A lone tryptophan sits amid the leucines and phenylalanines of this site on protein S100-A8-like, from Catostomidae, offering its broad ring to a 90-residue minibinder. All structures and outcomes here are computed, and none has been checked by experiment.

Target sequence: MATKLSDLENAINTLVTNFHAASSDNQPTLKVDEFKNLLSSQLPNLVKTDSLGEVLKQMDVKDGEGISFKNFWSLIQNLASAQHGLLSNEKLSKCTCLLL

Starting binder: SNSESDAFFEALAEMVEFTQNLPPKAQKIFPDTLDAIFKGDFDEEAAKEKFLKILQEDFPDDPEKAKKMVDEVMFFLRKMKEIVEKLRNS

Predicted starting complex, target first:
Amino acid sequence: MATKLSDLENAINTLVTNFHAASSDNQPTLKVDEFKNLLSSQLPNLVKTDSLGEVLKQMDVKDGEGISFKNFWSLIQNLASAQHGLLSNEKLSKCTCLLL
Amino acid sequence: SNSESDAFFEALAEMVEFTQNLPPKAQKIFPDTLDAIFKGDFDEEAAKEKFLKILQEDFPDDPEKAKKMVDEVMFFLRKMKEIVEKLRNS
Repeated sequence: MATKLSDLENAINTLVTNFHAASSDNQPTLKVDEFKNLLSSQLPNLVKTDSLGEVLKQMDVKDGEGISFKNFWSLIQNLASAQHGLLSNEKLSKCTCLLL
Repeated sequence: SNSESDAFFEALAEMVEFTQNLPPKAQKIFPDTLDAIFKGDFDEEAAKEKFLKILQEDFPDDPEKAKKMVDEVMFFLRKMKEIVEKLRNS
């Protein structure tokens, strides 16, 4: 019980801190290039950079709008729903077809 | 294996596991709640009431389970608010 809450706390800290640090201007949203760099550096096996434009279009992120943490999280929830086993190494590694 | 990307991936998996254990109605409102935290518009008491209503509807015969799940959700949201506020003030 306490170990599980501690793991969740560490996970929240890791994701939020890395998302925030990707912003070059201390904004709560990321520019497209900043988001691409975050994904390519932190999730290199999940996301290929040449498919990012299609991913952003599917996320309904309009031209000139930043990528919010809500946008990022909705993308992840969609991937989890489509694969049923996002926590499975095999399924997550093969879930690149949506993001390619 | 790249240890930094492994840590981010594992953190992502942990948070996904947490949210997937929630009933669908709670999962649906979770992104808007996170957005409020990042915008600085988070009303903790309103969020607690909203999640409690949803979770009690999903577990009408087990109010202690609903309360436990609300406590876990609120732990997540409070921790995230603390981190966002630290980053905004730094």

That tryptophan is the target's Trp73. Binder helix 1 runs past it and across the target's Leu8, Ala11, Leu15 and Leu43. Helix 2 meets target Phe69 and Lys70, while helix 4 follows the target from Leu5 to His20. Every mutation is in the binder, and each mutant is built on and compared with the template, meaning the best design so far.

## Mutant 1

With p.Leu12Phe and p.Phe30Met, the mutant scores far below the template. Binder Leu12 nestles among target Leu15, Leu43, Phe72, Trp73 and Ile76, whereas Phe30, on helix 2, only grazes Trp73. No reliable pose emerges, but a rigid ring crowding the space that leucine fills seems the likelier problem.

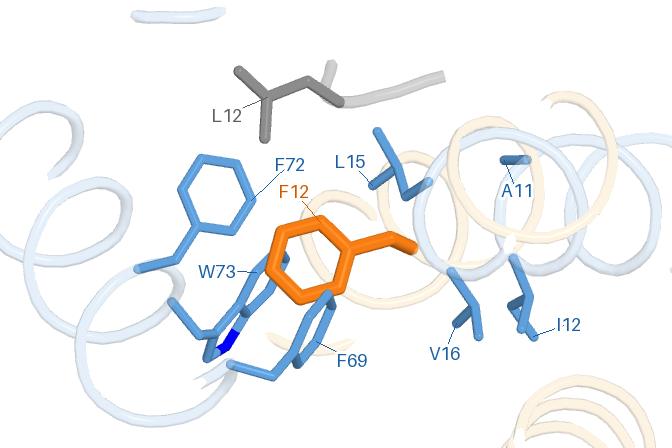
Close-up of p.Leu12Phe, with the old side chain gray, the new one orange, and target residues including Leu15, Phe72 and Trp73 blue. Each close-up shows one of several predicted models, with close polar atoms joined by dashes; the discussion ignores those that don't recur across predictions.

## Mutant 2

The pair p.Ala11Val and p.Phe75Tyr is predicted to weaken binding sharply. The binder's Ala11 lies against target Ala11, Thr14 and Leu15, and its Phe75 rests on target Leu5 and Glu9. Branched valine may be too bulky where the helices meet, or the tyrosine hydroxyl may be awkward to bury; the modelled complex is too uncertain to tell.

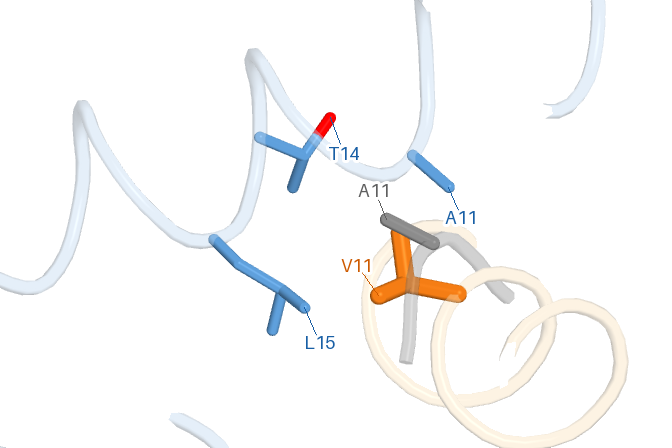
The p.Ala11Val mutation beside target Ala11, Thr14 and Leu15.

## Mutant 3

Combining p.Met15Ala with p.Ile83Ala drops the design far below the template. Binder Met15 reaches target Ala11, Ile12, Leu15 and Trp73, while Ile83, on helix 4, covers target Ile12, Asn13 and Val16. Shortening both presumably strips hydrophobic packing from either side of Ile12, and no convincing pose remains.

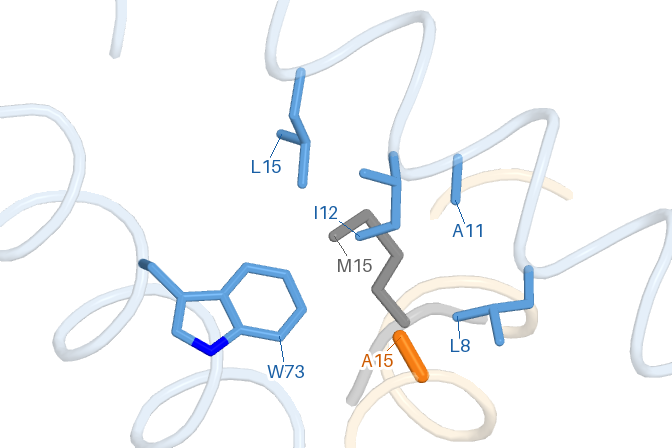
Target Ile12, Leu15 and Trp73 around p.Met15Ala.

## Mutant 4

Predicted binding is much weaker with p.Phe30Tyr and p.Phe75Ile. The first adds a hydroxyl at the fringe of target Trp73; the second replaces the flat ring lying on target Leu5 and Glu9 with a shorter, branched side chain. Lost reach could matter, though the mutant cannot be placed with any certainty.

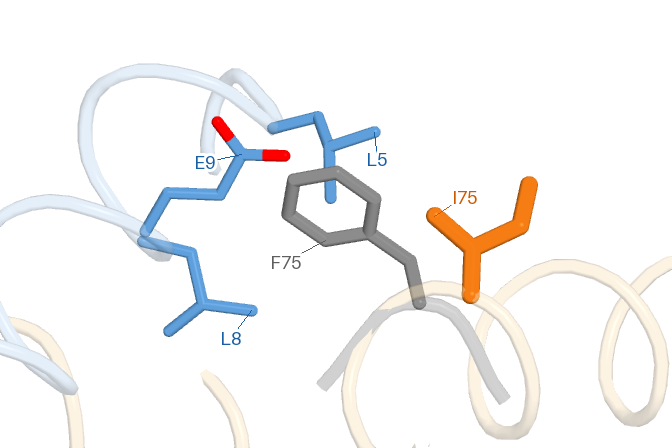
A view of p.Phe75Ile with target Leu5, Leu8 and Glu9.

## Mutant 5

This mutant carries p.Phe8Tyr and p.Ile83His, and scores far below the template. Binder Phe8 occupies a pocket formed by target Leu15, Leu38, Leu43 and Phe72, along with Asn18 and Gln42. Both mutations bring polar atoms to largely greasy surfaces, where shedding water is costly. That is a plausible reason, but there is no dependable pose to support it.

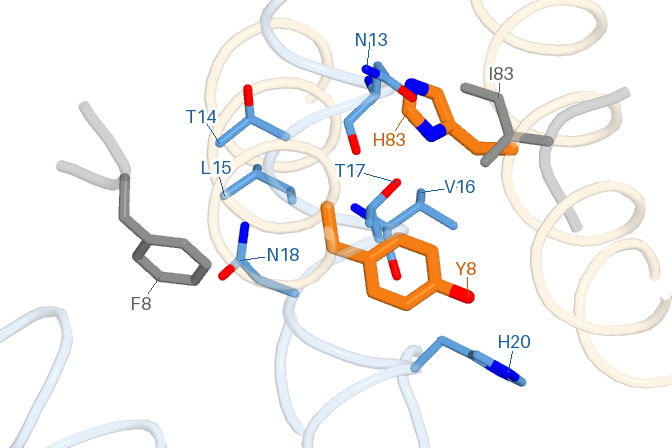
The p.Phe8Tyr and p.Ile83His mutations with target Asn13, Leu15, Val16 and Asn18.

## Mutant 6

Together, p.Met15Val and p.Gln27Tyr leave predicted binding about the same. Binder Val15 keeps target Ala11, Leu15 and Trp73 but loses Ile12. On helix 2, Tyr27 packs against target Gln77, which glutamine scarcely reached, and makes a backbone hydrogen bond with it, while binder Phe30 settles onto Trp73. These gains may offset the smaller side chain, or both mutations may be nearly neutral. Neither is carried forward.

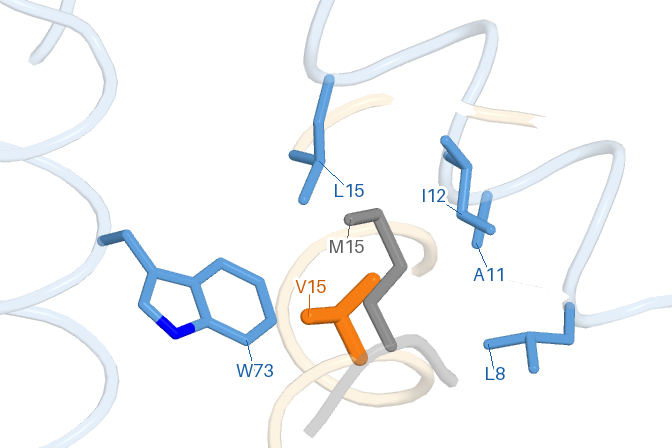
Close-up of p.Met15Val among target Ala11, Ile12, Leu15 and Trp73.

## Mutant 7

Introducing p.Phe8Lys and p.Met15Arg is predicted to weaken binding greatly. Both original side chains sit in hydrophobic surroundings, sharing target Leu15, and neither contacts an acidic residue. Burying positive charges without partners would be expensive, which probably explains why no credible complex appears.

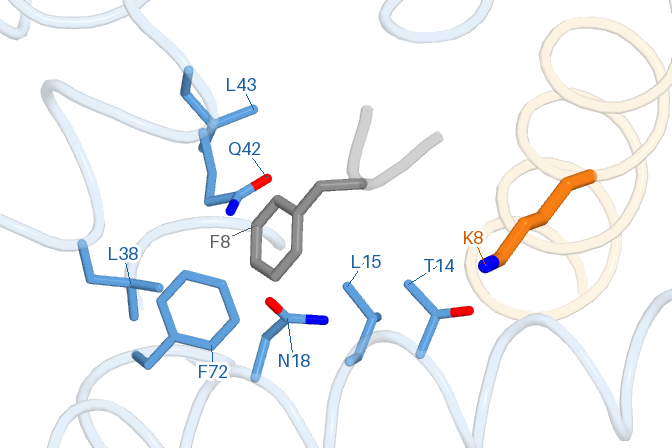
Target Leu15, Leu38, Leu43 and Phe72 around p.Phe8Lys.

## Mutant 8

The design with p.Phe8His and p.Ile83Ala scores far below the template. Histidine offers a smaller, more polar ring to the pocket at target Leu38 and Leu43, and alanine gives up most of the bulk that covered target Ile12 and Val16. Either could loosen the interface, whose geometry is now unresolved.

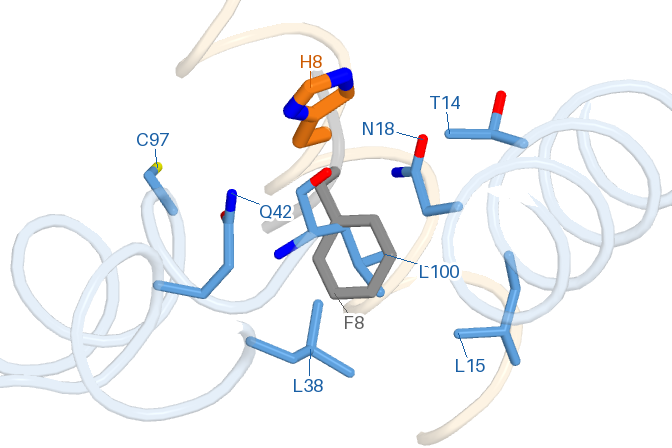
The p.Phe8His mutation with target Leu15, Asn18, Leu38 and Gln42.

## Mutant 9

With p.Thr19Glu and p.Asp35Glu, predicted binding falls steeply. Binder Thr19 leans on target Trp73, and binder Asp35 on target Lys70. The change at 35 preserves the charge, so I suspect the new carboxylate beside the tryptophan, although nothing isolates it and the pose is unreliable.

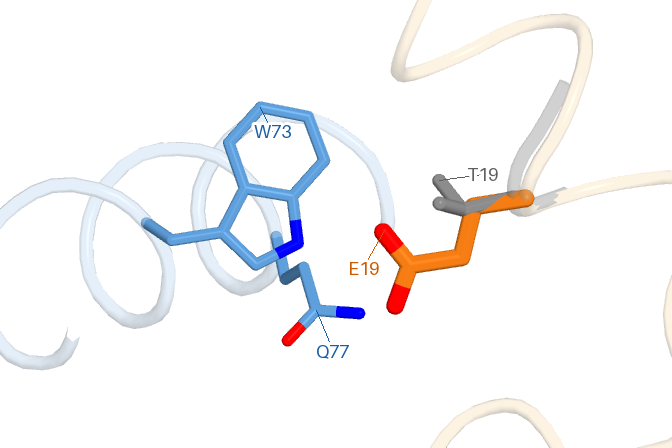
A view of p.Thr19Glu beside target Trp73 and Gln77.

## Mutant 10

Pairing p.Ser5Tyr with p.Phe76Lys puts the mutant far below the template. Binder Ser5 touches target Gln42, while Phe76, on helix 4, covers target Leu8 and Ile12. Lysine is probably a poor cover for that aliphatic patch, and tyrosine may not fit where serine did. The prediction settles on no clear arrangement.

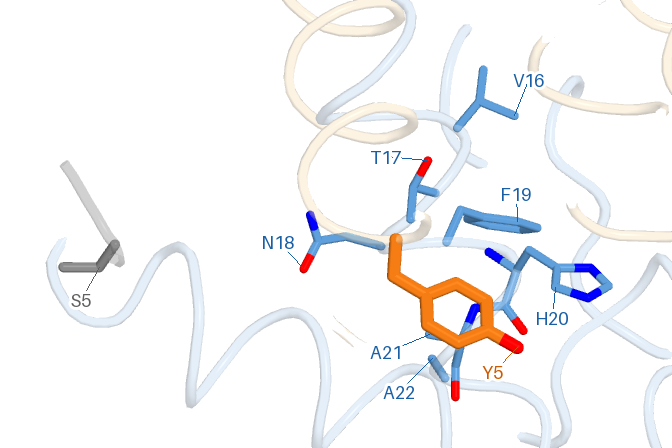
The p.Ser5Tyr mutation, drawn with target residues Val16 through Ala22.

## Mutant 11

The mutations p.Val16Trp and p.Met80Tyr are predicted to weaken binding severely. Binder Val16 abuts target Trp73, and binder Met80 fits among target Ile12, Val16 and Phe69. Large aromatic rings could prop these surfaces apart, though no trustworthy model shows the clash.

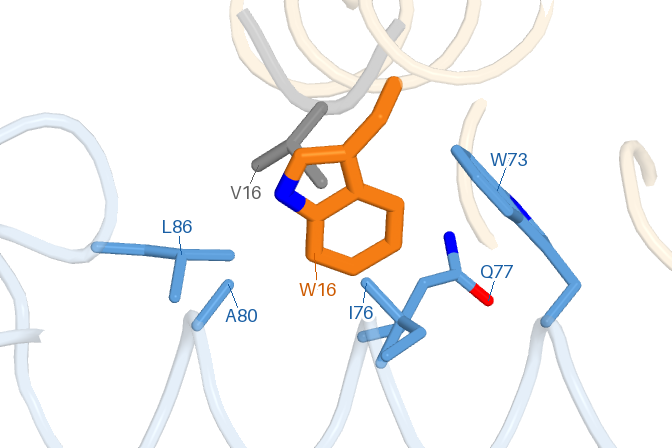
Target Trp73, Ile76, Gln77 and Ala80 around p.Val16Trp.

## Mutant 12

Carrying p.Met15Ala and p.Leu87Ala, this mutant scores below the template. Binder Ala15 retains only target Trp73, and Ala87, on helix 4, keeps target His20 but loses Val16. New packing of binder Phe30 against Trp73 evidently does not compensate. The decline is milder than in mutant 3, which shares p.Met15Ala, suggesting that the binder depends more on Ile83 than on Leu87.

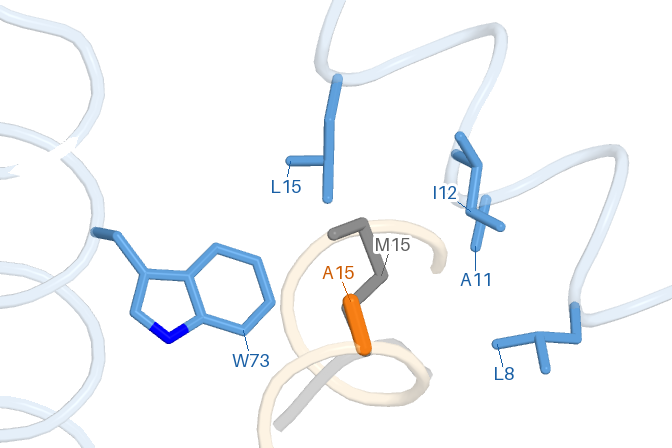
Close-up of p.Met15Ala with target Leu8, Ala11, Ile12, Leu15 and Trp73.

## Mutant 13

Here p.Met15Gln and p.Phe38Leu bring a large loss in predicted binding. Glutamine has roughly methionine's length but would put an amide against target Ile12 and Leu15. Leucine removes the aromatic ring that helix 2 lays on target Phe69. Both are plausible costs, and neither can be traced without a believable pose.

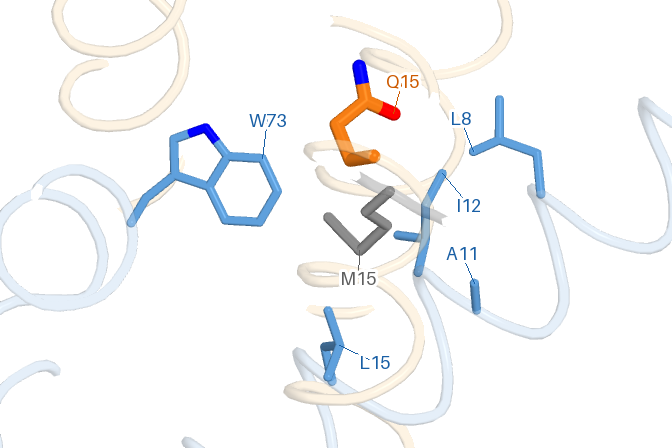
The p.Met15Gln mutation among target Ile12, Leu15 and Trp73.

## Mutant 14

The combination of p.Phe8Ala and p.Val16Glu scores far below the template. Alanine would leave the pocket at target Leu15 and Leu43 mostly empty, while glutamate would press a charge against target Trp73. Hydrophobic contact probably suffers in both places, and the binder finds no well-defined position.

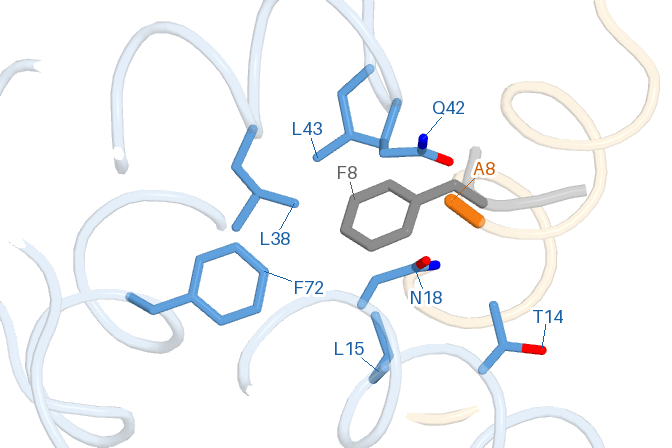
Target Leu15, Leu38, Leu43 and Phe72 surrounding p.Phe8Ala.

## Mutant 15

Introducing p.Ala13Arg and p.Thr19Asn is predicted to strengthen binding. Binder Arg13 stretches to target Leu87, which alanine hardly touched. Binder Asn19 trades threonine's packing on Trp73 for a hydrogen bond to target Gln77, a natural partner for a neutral amide.

Elsewhere on helix 1, Met15 gains target Ile76, Val16 and Gln20 gain target Ala80, and Leu12 loses target Leu15. The helix seems to engage the target surface beyond the tryptophan more fully, though neither mutation can take sole credit. This mutant becomes the template.

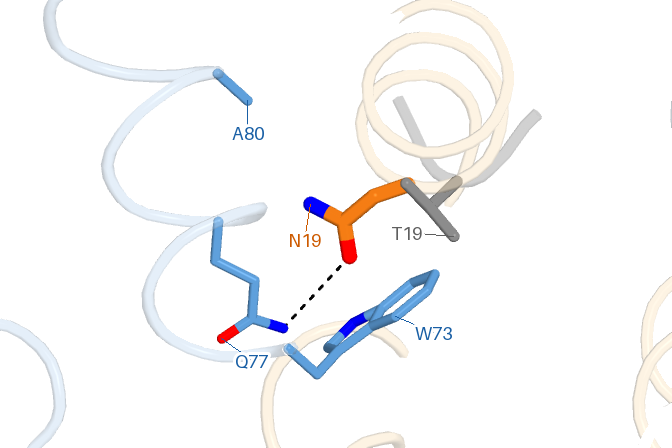
A view of p.Thr19Asn with target Trp73, Gln77 and Ala80.

## Mutant 16

Adding p.Glu4Val and p.Asn19Lys sends the design far below the new template, so neither is kept. Binder Glu4 only brushes target Gln42, which makes the loss of Asn19's hydrogen bond to target Gln77 the more obvious suspect. The pose is undetermined, but as in mutant 9, a long, charged side chain at 19 accompanies a large decline.

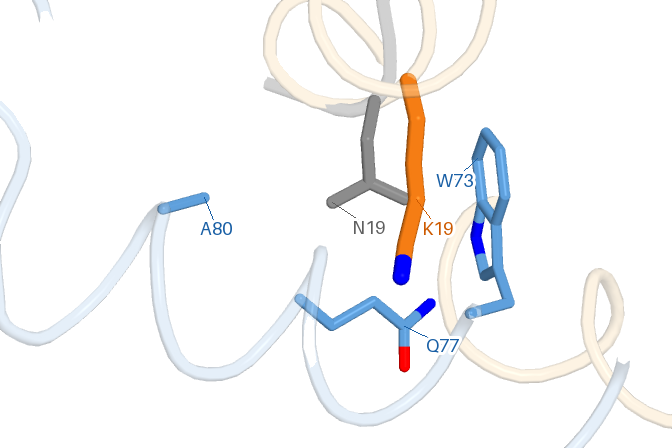
The p.Asn19Lys mutation beside target Trp73, Gln77 and Ala80.

## Mutant 17

With p.Phe8Met and p.Glu14Ile, the mutant scores above the template. Binder Met8 keeps target Leu15, Asn18, Gln42 and Leu43, gives up Leu38 and Phe72, and picks up Thr14. Unlike the earlier replacements here, it is both sizeable and nonpolar.

The template's Glu14 packs only against target Ala11, whereas Ile14 also reaches Thr3, Asp7 and Leu8. Binder Phe9 gains target Pro44, and binder Glu17 hydrogen bonds to Thr3. Broader packing and the removal of a negative charge near Asp7 could explain the gain, in which case methionine may merely be tolerated. Both mutations are kept.

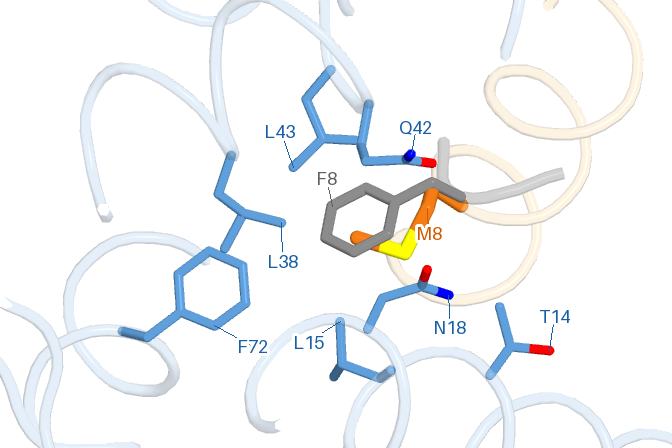
Close-up of p.Phe8Met with target Thr14, Leu15, Asn18, Gln42 and Leu43.

## What the predictions favor

The best design is mutant 17, which carries p.Phe8Met, p.Ala13Arg, p.Glu14Ile and p.Thr19Asn. It scores far above the starting binder, and its interface is modelled with confidence.

Final binder: SNSESDAMFEALRIMVEFNQNLPPKAQKIFPDTLDAIFKGDFDEEAAKEKFLKILQEDFPDDPEKAKKMVDEVMFFLRKMKEIVEKLRNS

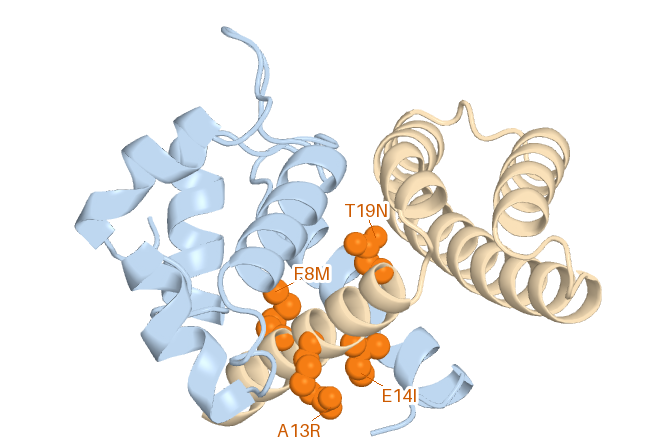
The whole final complex, with the target pale blue, the binder pale orange and the side chains that differ from the start as orange spheres.

The predictions favor a closely fitted hydrophobic core, although paired mutations make each positional preference an inference. Binder helix 1 supplies methionine or phenylalanine at 8, a small alanine at 11, leucine at 12, methionine at 15 (valine may serve) and a compact valine at 16. On helix 4, Phe75, Phe76, Met80 and Ile83 cover the target from Leu5 to Val16, while Leu34 and Phe38 on helix 2 cover target Phe69.

Around that core, the favored binder has isoleucine at 14 against target Leu8, a long arginine at 13 reaching target Leu87, and a neutral asparagine at 19 hydrogen bonding to target Gln77. Salt bridges from binder Asp32 to target Lys70 and from binder Lys79 to target Glu9 persist, though no mutant tests them. The predictions argue against polar or charged groups in the core, charge at 19, trimming large hydrophobic residues to alanine, and extra bulk at 11, 12, 16 or 80.